The target is the large ribosomal subunit protein uL10-like insertion domain-containing protein from Archaea.

Target sequence: MLTLEQKKKFVEEHIKLIDSYKLIGIVPLSGIPDRLLQSSRNNMRSEVKFITGKKSLLVRVLEGSKNGKELAKMLDGTTAILLSNSNPFEIYNRFASSSIKLAAKPNQIAPADIEIKGGETTLQPGQAVTELKSAGIDVKIDKGKVVISKDKVIVPKGGAISLAVAKALHTLDIMPFKASIEPSLMLSGGLRYTKDVFSINAESVSKDIAKAFSSALAISYKGKMVNRYTIERFIANAYNEAMALGVEGKVPDTGIMEKLVEMASLHAKALDGNVKE

Starting minibinder sequence: SEEELDEEFEEELREELKRLMYDYENGELTKDEVYRYIENNEDFVKLLSKFGFEFIDEDDVEEFLVLLRFILIFQ

The predicted pose of the binder on its target:
């Protein structure tokens, strides 16, 4: 239904829109459960804007923009363009806090040890007992209630989840998988933020940030190795060490995270300039 | 006001689209039937065109439905 002139107008309007925001990113849309979309909407609809459309139109919009050109060749599958004036860590944290738990399916690989806690359940005796025993869970019936006799790691990290174990986990209402919407790439302030930058979780960062920050400032880049992996590891270590200075038990401020990434990028840029000669 | 009436009409269209998606997910409609119902309705086409949807050339019905779900639930 769109004419060439309508397509041109769409592209021109969205180029202006993209360049009016501090942050631009891409978000894969395939395979997202409805519950995850709704949870994410409730948390962040007022803080983000999405541009949707046919991939060819989105590529043209990105190629024409000042801030989004780099993203045009990174569109893969069904994606949306993400715009915001919030910093990248705040956006990532909003998506991460909207995560949902997912049930196990047969043949999935356990992301961590899946442990069954001993104790009373709300289950009625019957088929539930048979399912739990088939999965290797020690159960007994005590006063008409199904009781798990002891704690057990039913699937170790990296182990395949059998059909019997998947059924037992479902019966126990245990959802060992976690899903969130993850931007595949975000650009803000001339800096590139990939999922590797965001793999630093707030809990680990709060424990070590002050220590890492102190060490990173004093030592810096001794090997003068300048690459994407080195920068991201430096940010993680510096942030982990810096958190020890005074923020015990607190979630790190997203503004501090953005500043640390800016500092690390400036150090890498200075090192890169010295090497290029 | 005129903007309030337009908002009510847009909400009615969204609810109809949600019903179409529900019928698709339950197997009452095929993906091609949903696509054609939407393609043949000028009001739906007008609503969705502002989200960059195209209905004529080189459409992937699967991609269309993924984008439609996102718009109806998130936006």
């Amino acid at each position: 239904m769109l004419t060439l002139e309508q397509k041109k107008k769409f592209v021109e309007e969205h180029i202006k829109l993209i360049d009016s925001y501090k942050l631009i990113g891409i978000v894969p849309l395939s395979g997202i459960p409805d519950r995850l979309l709704q949870s994410s909407r409730n948390n962040m609809r007022s803080e983000v804007k999405f541009i949707t459309g046919k991939k060819s139109l989105l590529v043209r919009v990105l190629e024409g923009s000042k801030n989004g050109k780099e993203l045009a060749k990174m569109l893969d599958g069904t994606t949306a363009i993400l715009l915001s004036n919030s910093n990248p860590f705040e956006i990532y944290n909003r998506f991460a806090s909207s995560s949902i738990k997912l049930a196990a399916k047969p043949n999935q690989i356990a992301p961590a040890d899946i442990e069954i806690k001993g104790g009373e359940t709300t289950l009625q005796p019957g088929q539930a007992v048979t399912e739990l025993k088939s999965a290797g869970i020690d159960v007994k019936i005590d006063k008409g209630k199904v009781v798990i006799s002891k704690d057990k790691v039913i699937v170790p990290k990296g182990g395949a989840i059998s059909l019997a174990v998947a059924k037992a986990l479902h019966t126990l209402d245990i959802m060992p998988f976690k899903a969130s919407i993850e931007p595949s790439l975000m650009l803000s302030g001339g800096l590139r933020y990939t999922k590797d930058v965001f793999s630093i979780n707030a809990e680990s960062v709060s424990k070590d940030i002050a220590k890492a920050f102190s060490s990173a400032l004093a030592i810096s880049y001794k090997g003068k190795m300048v690459n994407r992996y080195t920068i991201e590891r430096f940010i993680a270590n510096a942030y982990n060490e810096a958190m020890a200075l005074g923020v015990e038990g607190k979630v790190p401020d997203t503004g501090i995270m953005e500043k640390l990434v800016e500092m690390a990028s400036l150090h890498a840029k200075a090192l890169d300039g010295n090497v290029k000669e | 006001s005129e903007e309030e009436l337009d908002e009510e009409f847009e909400e009615e269209l969204r609810e109809e689209l949600k019903r179409l998606m529900y019928d698709y997910e339950n197997g009452e409609l095929t993906k091609d039937e949903v696509y054609r119902y939407i393609e043949n309705n000028e009001d739906f086409v007008k609503l969705l065109s502002k989200f960059g949807f195209e209905f004529i050339d080189e459409d992937d019905v699967e991609e269309f439905l993924v984008l439609l779900r996102f718009i109806l639930i998130f936006q």

All structures and binding effects described here are computed estimates, and only experiments could confirm them.

## Mutant 1: p.Val66His

The substitution p.Val66His, in binder helix 4, underperforms the starting design in silico. Valine rests against the target's Leu29 and Thr78, whereas histidine loses Leu29 and only grazes Ser30, Gly31 and Thr78. A compact, nonpolar side chain probably suits this patch better than a larger, polar ring. The starting design remains the running best.

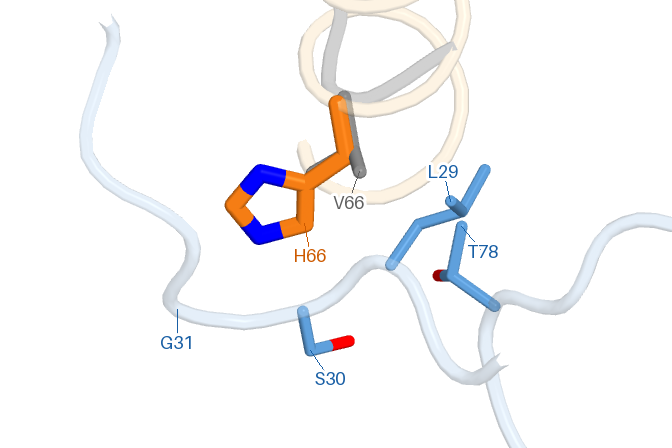
Binder p.Val66His with target Leu29, Ser30, Gly31 and Thr78, showing the old side chain in gray, the new one in orange and the target's residues in blue. In every panel, a dashed line is a polar contact in that particular model; a bond that most other predictions lack is treated as absent in the text.

## Mutant 2: p.Arg69Gln

Predicted binding is essentially unchanged by p.Arg69Gln, also in helix 4. Arginine forms a salt bridge with the target's Asp34, while glutamine lies against the same residue and hydrogen-bonds to it. A neutral donor seems able to stand in for the charge pair, but with no gain the substitution is not kept.

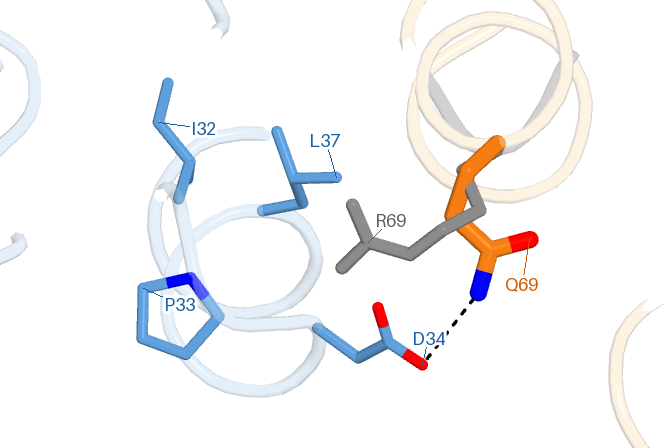
Binder p.Arg69Gln with target Ile32, Pro33, Asp34 and Leu37.

## Mutant 3: p.Phe70Ile

At the next position of helix 4, p.Phe70Ile is predicted to be deleterious. The phenylalanine ring reaches the target's Leu29, Leu37, Phe50 and Thr52, and isoleucine retains only Leu29. The backbone hydrogen bonding of binder Phe51 also shifts from target Thr52 and Gly53 to Lys54. The shorter, branched side chain likely leaves this largely hydrophobic pocket underfilled, and Phe70 stays.

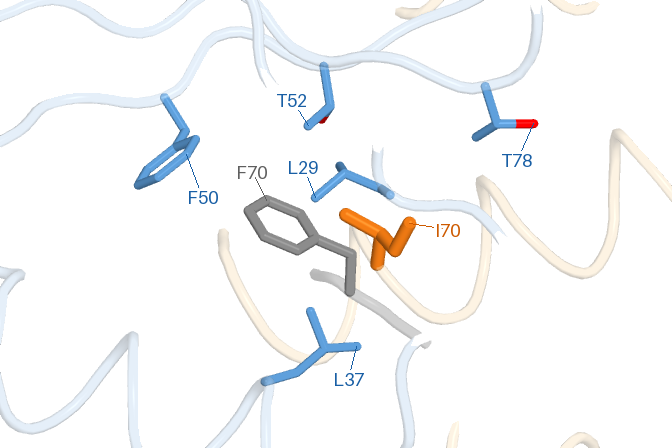
Binder p.Phe70Ile among target Leu29, Leu37, Phe50, Thr52 and Thr78.

## Mutant 4: p.Glu63Asp

Shortening an acidic side chain in helix 4 with p.Glu63Asp is predicted to be neutral. Glutamate leans on the target's Thr78, and aspartate hydrogen-bonds to it instead. The two interactions may be of similar, modest value. The running best does not change.

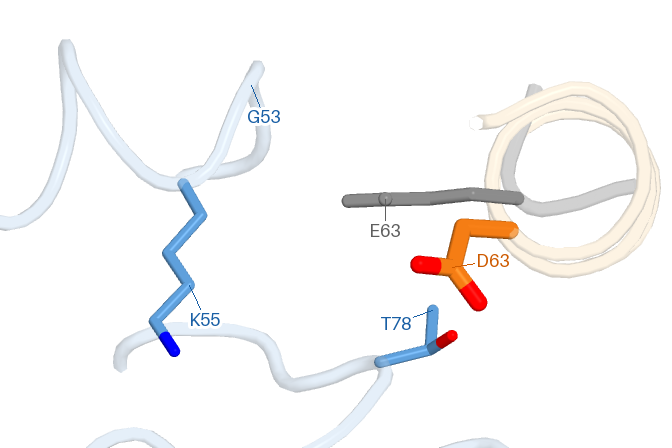
Binder p.Glu63Asp near target Gly53, Lys55 and Thr78.

## Mutant 5: p.Phe74Trp

With p.Phe74Trp, at the end of helix 4, the mutant outperforms the running best in silico. Tryptophan preserves phenylalanine's contacts with the target's Ser40, Arg41, Val48 and Phe50, along with the backbone hydrogen bond to Arg41, and extends to Met44. Binder Gln75 gains a hydrogen bond to the backbone of target Phe50, while binder Val45 loses contact with target Met1.

The larger ring plausibly fills this partly hydrophobic site more completely, though the neighboring hydrogen bond may contribute too. Trp74 is carried forward in the new running best.

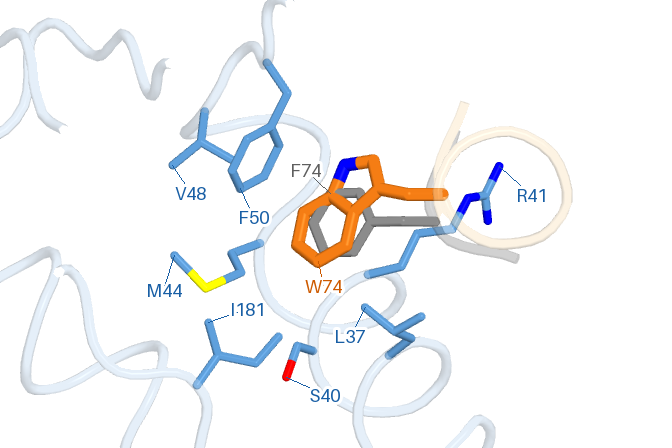
Binder p.Phe74Trp with target Leu37, Ser40, Arg41, Met44, Val48, Phe50 and Ile181.

## Mutant 6: p.Phe70Leu

On the Trp74 background, p.Phe70Leu is computed to be unfavorable. Leucine holds on to the target's Leu29, Phe50 and Thr52 but falls short of Leu37. It preserves more contacts than isoleucine does, yet neither matches phenylalanine, which suggests that this helix 4 position needs the reach or flat shape of the ring as well as hydrophobicity. Phe70 is retained.

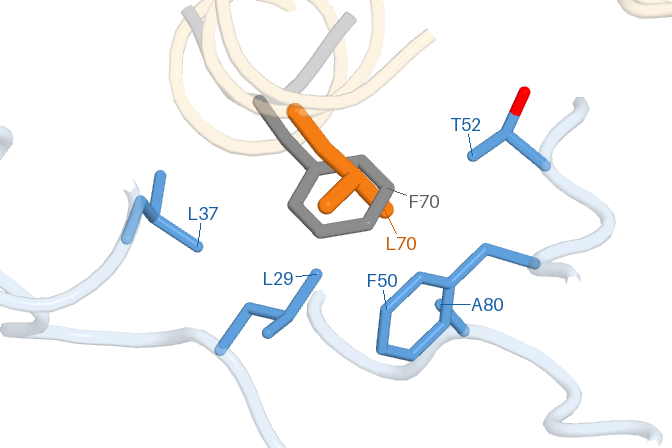
Binder p.Phe70Leu among target Leu29, Leu37, Phe50, Thr52 and Ala80.

## Mutant 7: p.Phe55Gln

In the loop between binder helices 3 and 4, p.Phe55Gln is predicted to be tolerated, without benefit. Phenylalanine only brushes the target's Met1, and glutamine settles more closely against it. Chain ends are often mobile, so contact there may be worth little. The substitution is set aside.

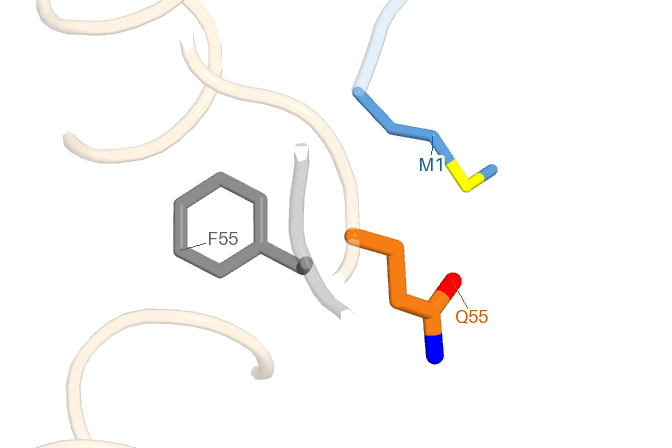
Binder p.Phe55Gln beside target Met1.

## Mutant 8: p.Phe53Val

In the same loop, p.Phe53Val is predicted to be beneficial. Old and new side chains alike make only glancing contact with the target's Leu2. Elsewhere, target Thr52 gains contact with binder Leu67 and loses it with binder Ile71.

These contacts do not explain the result, although a smaller, branched residue might change how the loop and helix 4 settle together. Val53 joins Trp74 in the running best.

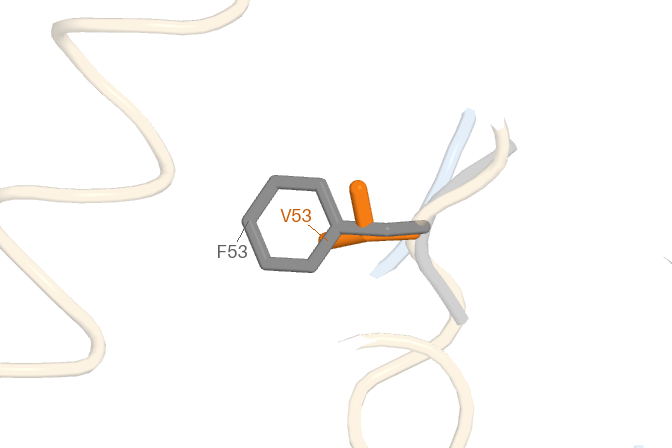
Binder p.Phe53Val, with no target residue close enough to be drawn.

## Mutant 9: p.Gly52Asn

Predicted binding is sharply reduced by p.Gly52Asn, at the start of that loop. Asparagine keeps glycine's main-chain hydrogen bond with the target's Lys54 and adds contacts with Phe10, Gly53 and Leu57. However, the adjacent main-chain bond between binder Phe51 and target Gly53 disappears.

Glycine allows close approach and backbone angles that most residues find costly, so a side chain here probably disturbs the pairing of the two backbones. Added contacts need not compensate for that, and Gly52 is kept.

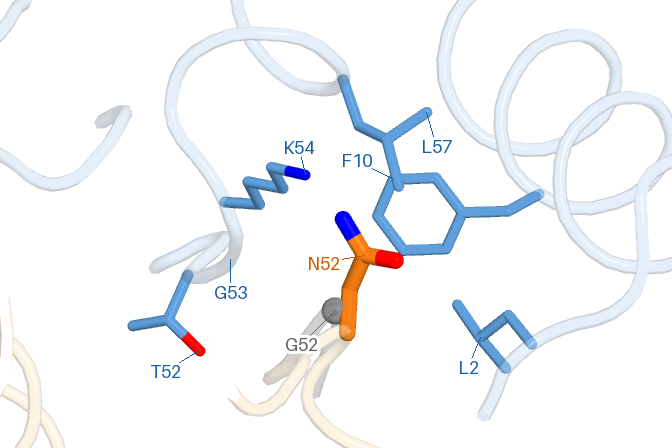
Binder p.Gly52Asn with target Leu2, Phe10, Thr52, Gly53, Lys54 and Leu57.

## Mutant 10: p.Arg69Asn

The helix 4 mutant p.Arg69Asn performs on a par with the running best in silico. Arginine's close contact and salt bridge with the target's Asp34 give way to a hydrogen bond, and binder Ile71 regains contact with target Thr52. As with glutamine, an uncharged amide appears to be an adequate partner for the aspartate. Arg69 remains.

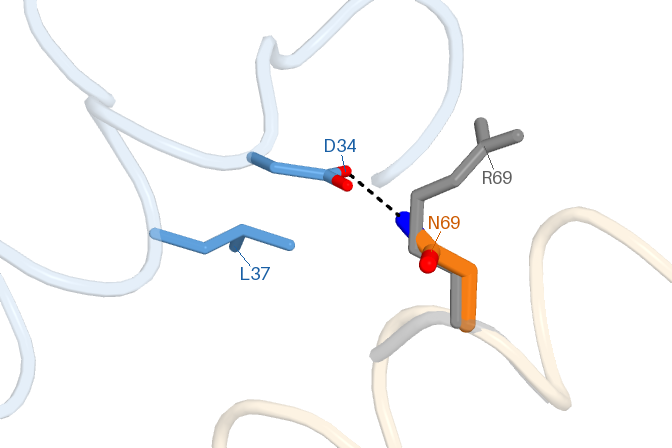
Binder p.Arg69Asn near target Asp34 and Leu37.

## Mutant 11: p.Leu67Tyr

Placing a larger residue in helix 4 through p.Leu67Tyr is predicted to be neutral. Leucine sits against the target's Thr52 and Gly53. Tyrosine spreads across target Leu29, Thr52, Thr78 and Thr79 and hydrogen-bonds to the backbones of Gly53 and Thr79. The richer contacts do not account for the flat result; perhaps the cost of stripping water from polar groups offsets them. Leu67 stays.

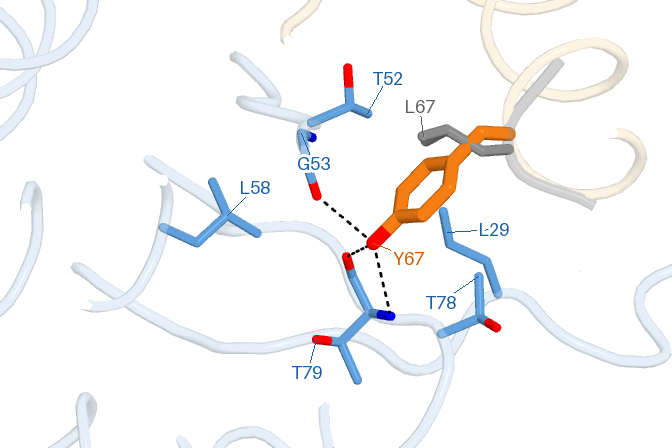
Binder p.Leu67Tyr with target Leu29, Thr52, Gly53, Leu58, Thr78 and Thr79.

## Mutant 12: p.Ser49Trp

In helix 3, p.Ser49Trp leaves predicted binding about the same. Serine skims the target's Leu2 and Phe10, whereas tryptophan lies against Leu2 and Gln6. As at binder position 55, extra contact near the target's N-terminus seems to add little, and the substitution is not adopted.

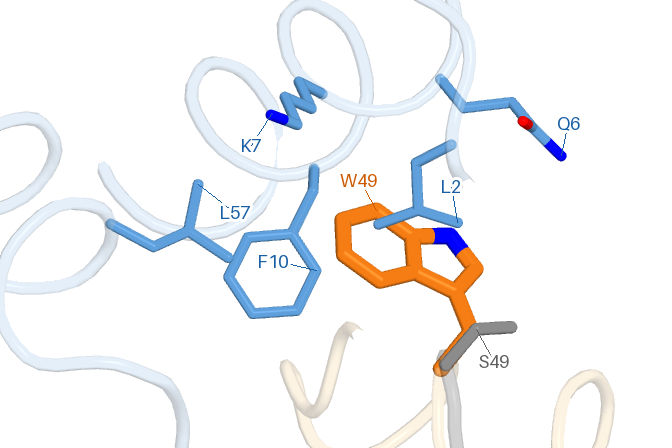
Binder p.Ser49Trp near target Leu2, Gln6, Lys7, Phe10 and Leu57.

## Mutant 13: p.Glu54Leu

The loop substitution p.Glu54Leu is computed to be neither favorable nor unfavorable. Glutamate contacts the target's Leu2 and Lys54 and forms a salt bridge with Lys7. Leucine gives up the bridge and nestles among Leu2, Lys7 and Leu57.

Binder Glu63 also gains contact with target Thr78 and a hydrogen bond to the backbone of target Lys55, while binder Leu67 loses target Thr52. The gains and losses may roughly cancel, and Glu54 is retained.

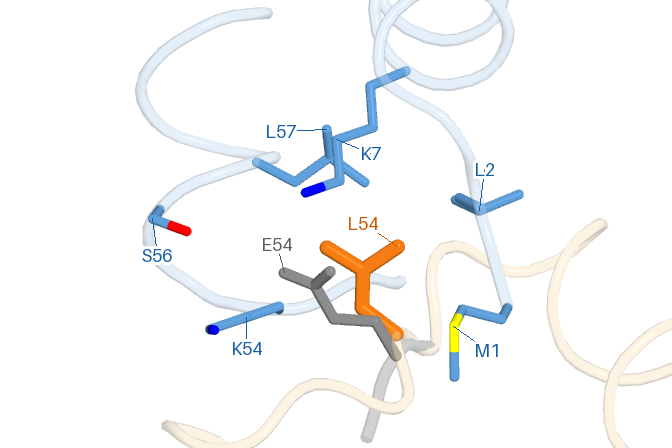
Binder p.Glu54Leu with target Met1, Leu2, Lys7, Lys54, Ser56 and Leu57.

## Mutant 14: p.Arg69Gln

Now tested alongside Val53 and Trp74, p.Arg69Gln is again predicted to be neutral. Glutamine stays against the target's Asp34 and replaces the salt bridge with a hydrogen bond. Agreement across both backgrounds supports the inference that a positive charge is optional here. The running best keeps arginine.

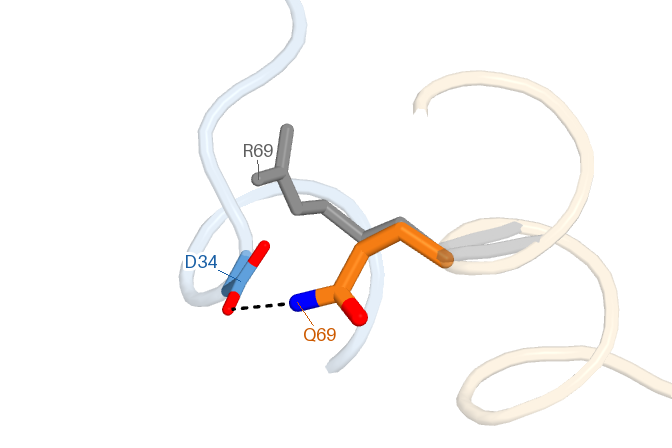
Binder p.Arg69Gln beside target Asp34.

## Mutant 15: p.Glu63Gln

Removing a charge from helix 4 with p.Glu63Gln is predicted to be tolerated, with no advantage. Glutamate and glutamine both make only faint contact with the target's Gly77 and Thr78. Together with the aspartate result, this suggests a peripheral position that is insensitive to small changes in length or charge. The substitution is not kept.

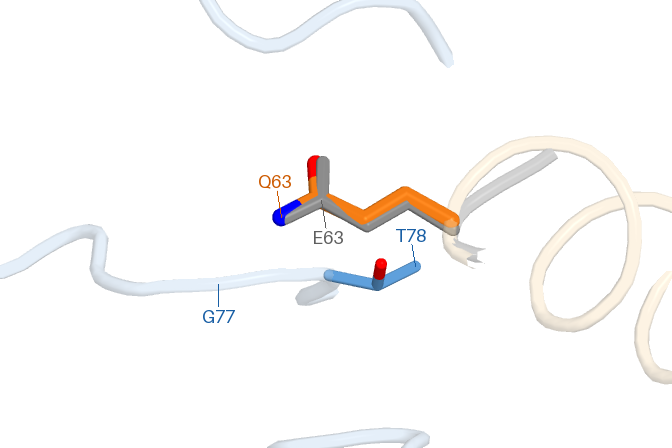
Binder p.Glu63Gln near target Gly77 and Thr78.

## What the predictions favor

The best design overall carries p.Phe53Val/p.Phe74Trp. It far outperforms the starting design in silico, and its interface is predicted with confidence.

Final minibinder sequence: SEEELDEEFEEELREELKRLMYDYENGELTKDEVYRYIENNEDFVKLLSKFGVEFIDEDDVEEFLVLLRFILIWQ

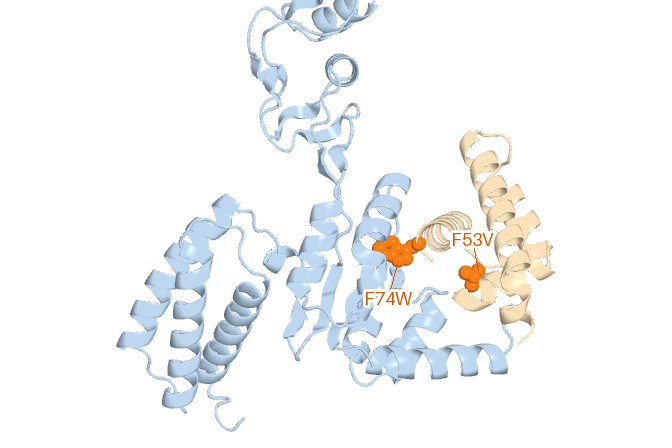
The whole final complex, with the target in pale blue, the binder in pale orange and the side chains of p.Phe53Val/p.Phe74Trp as orange spheres.

The predictions favor a hydrophobic face on binder helix 4. It has a compact valine at position 66 against target Leu29 and Thr78, a phenylalanine at 70 that reaches target Leu37, and a large aromatic at 74 beside target Arg41, Val48 and Phe50. Tryptophan is preferred there, although its contact with target Met44 does not persist in the final model. Binder Ile73 also belongs to this face but is untested.

They also favor backbone pairing between binder Phe51 and Gly52 and the target's Thr52 to Lys54 segment, with glycine at binder position 52 and, for unclear reasons, valine over phenylalanine at 53. Position 69 accepts a charged or neutral hydrogen-bond donor for target Asp34, and the substitutions tried at binder positions 49, 54, 55, 63 and 67 make little predicted difference. The changes to avoid, by these models, are a polar ring at 66, a smaller aliphatic residue at 70 and, above all, a side chain such as asparagine at 52.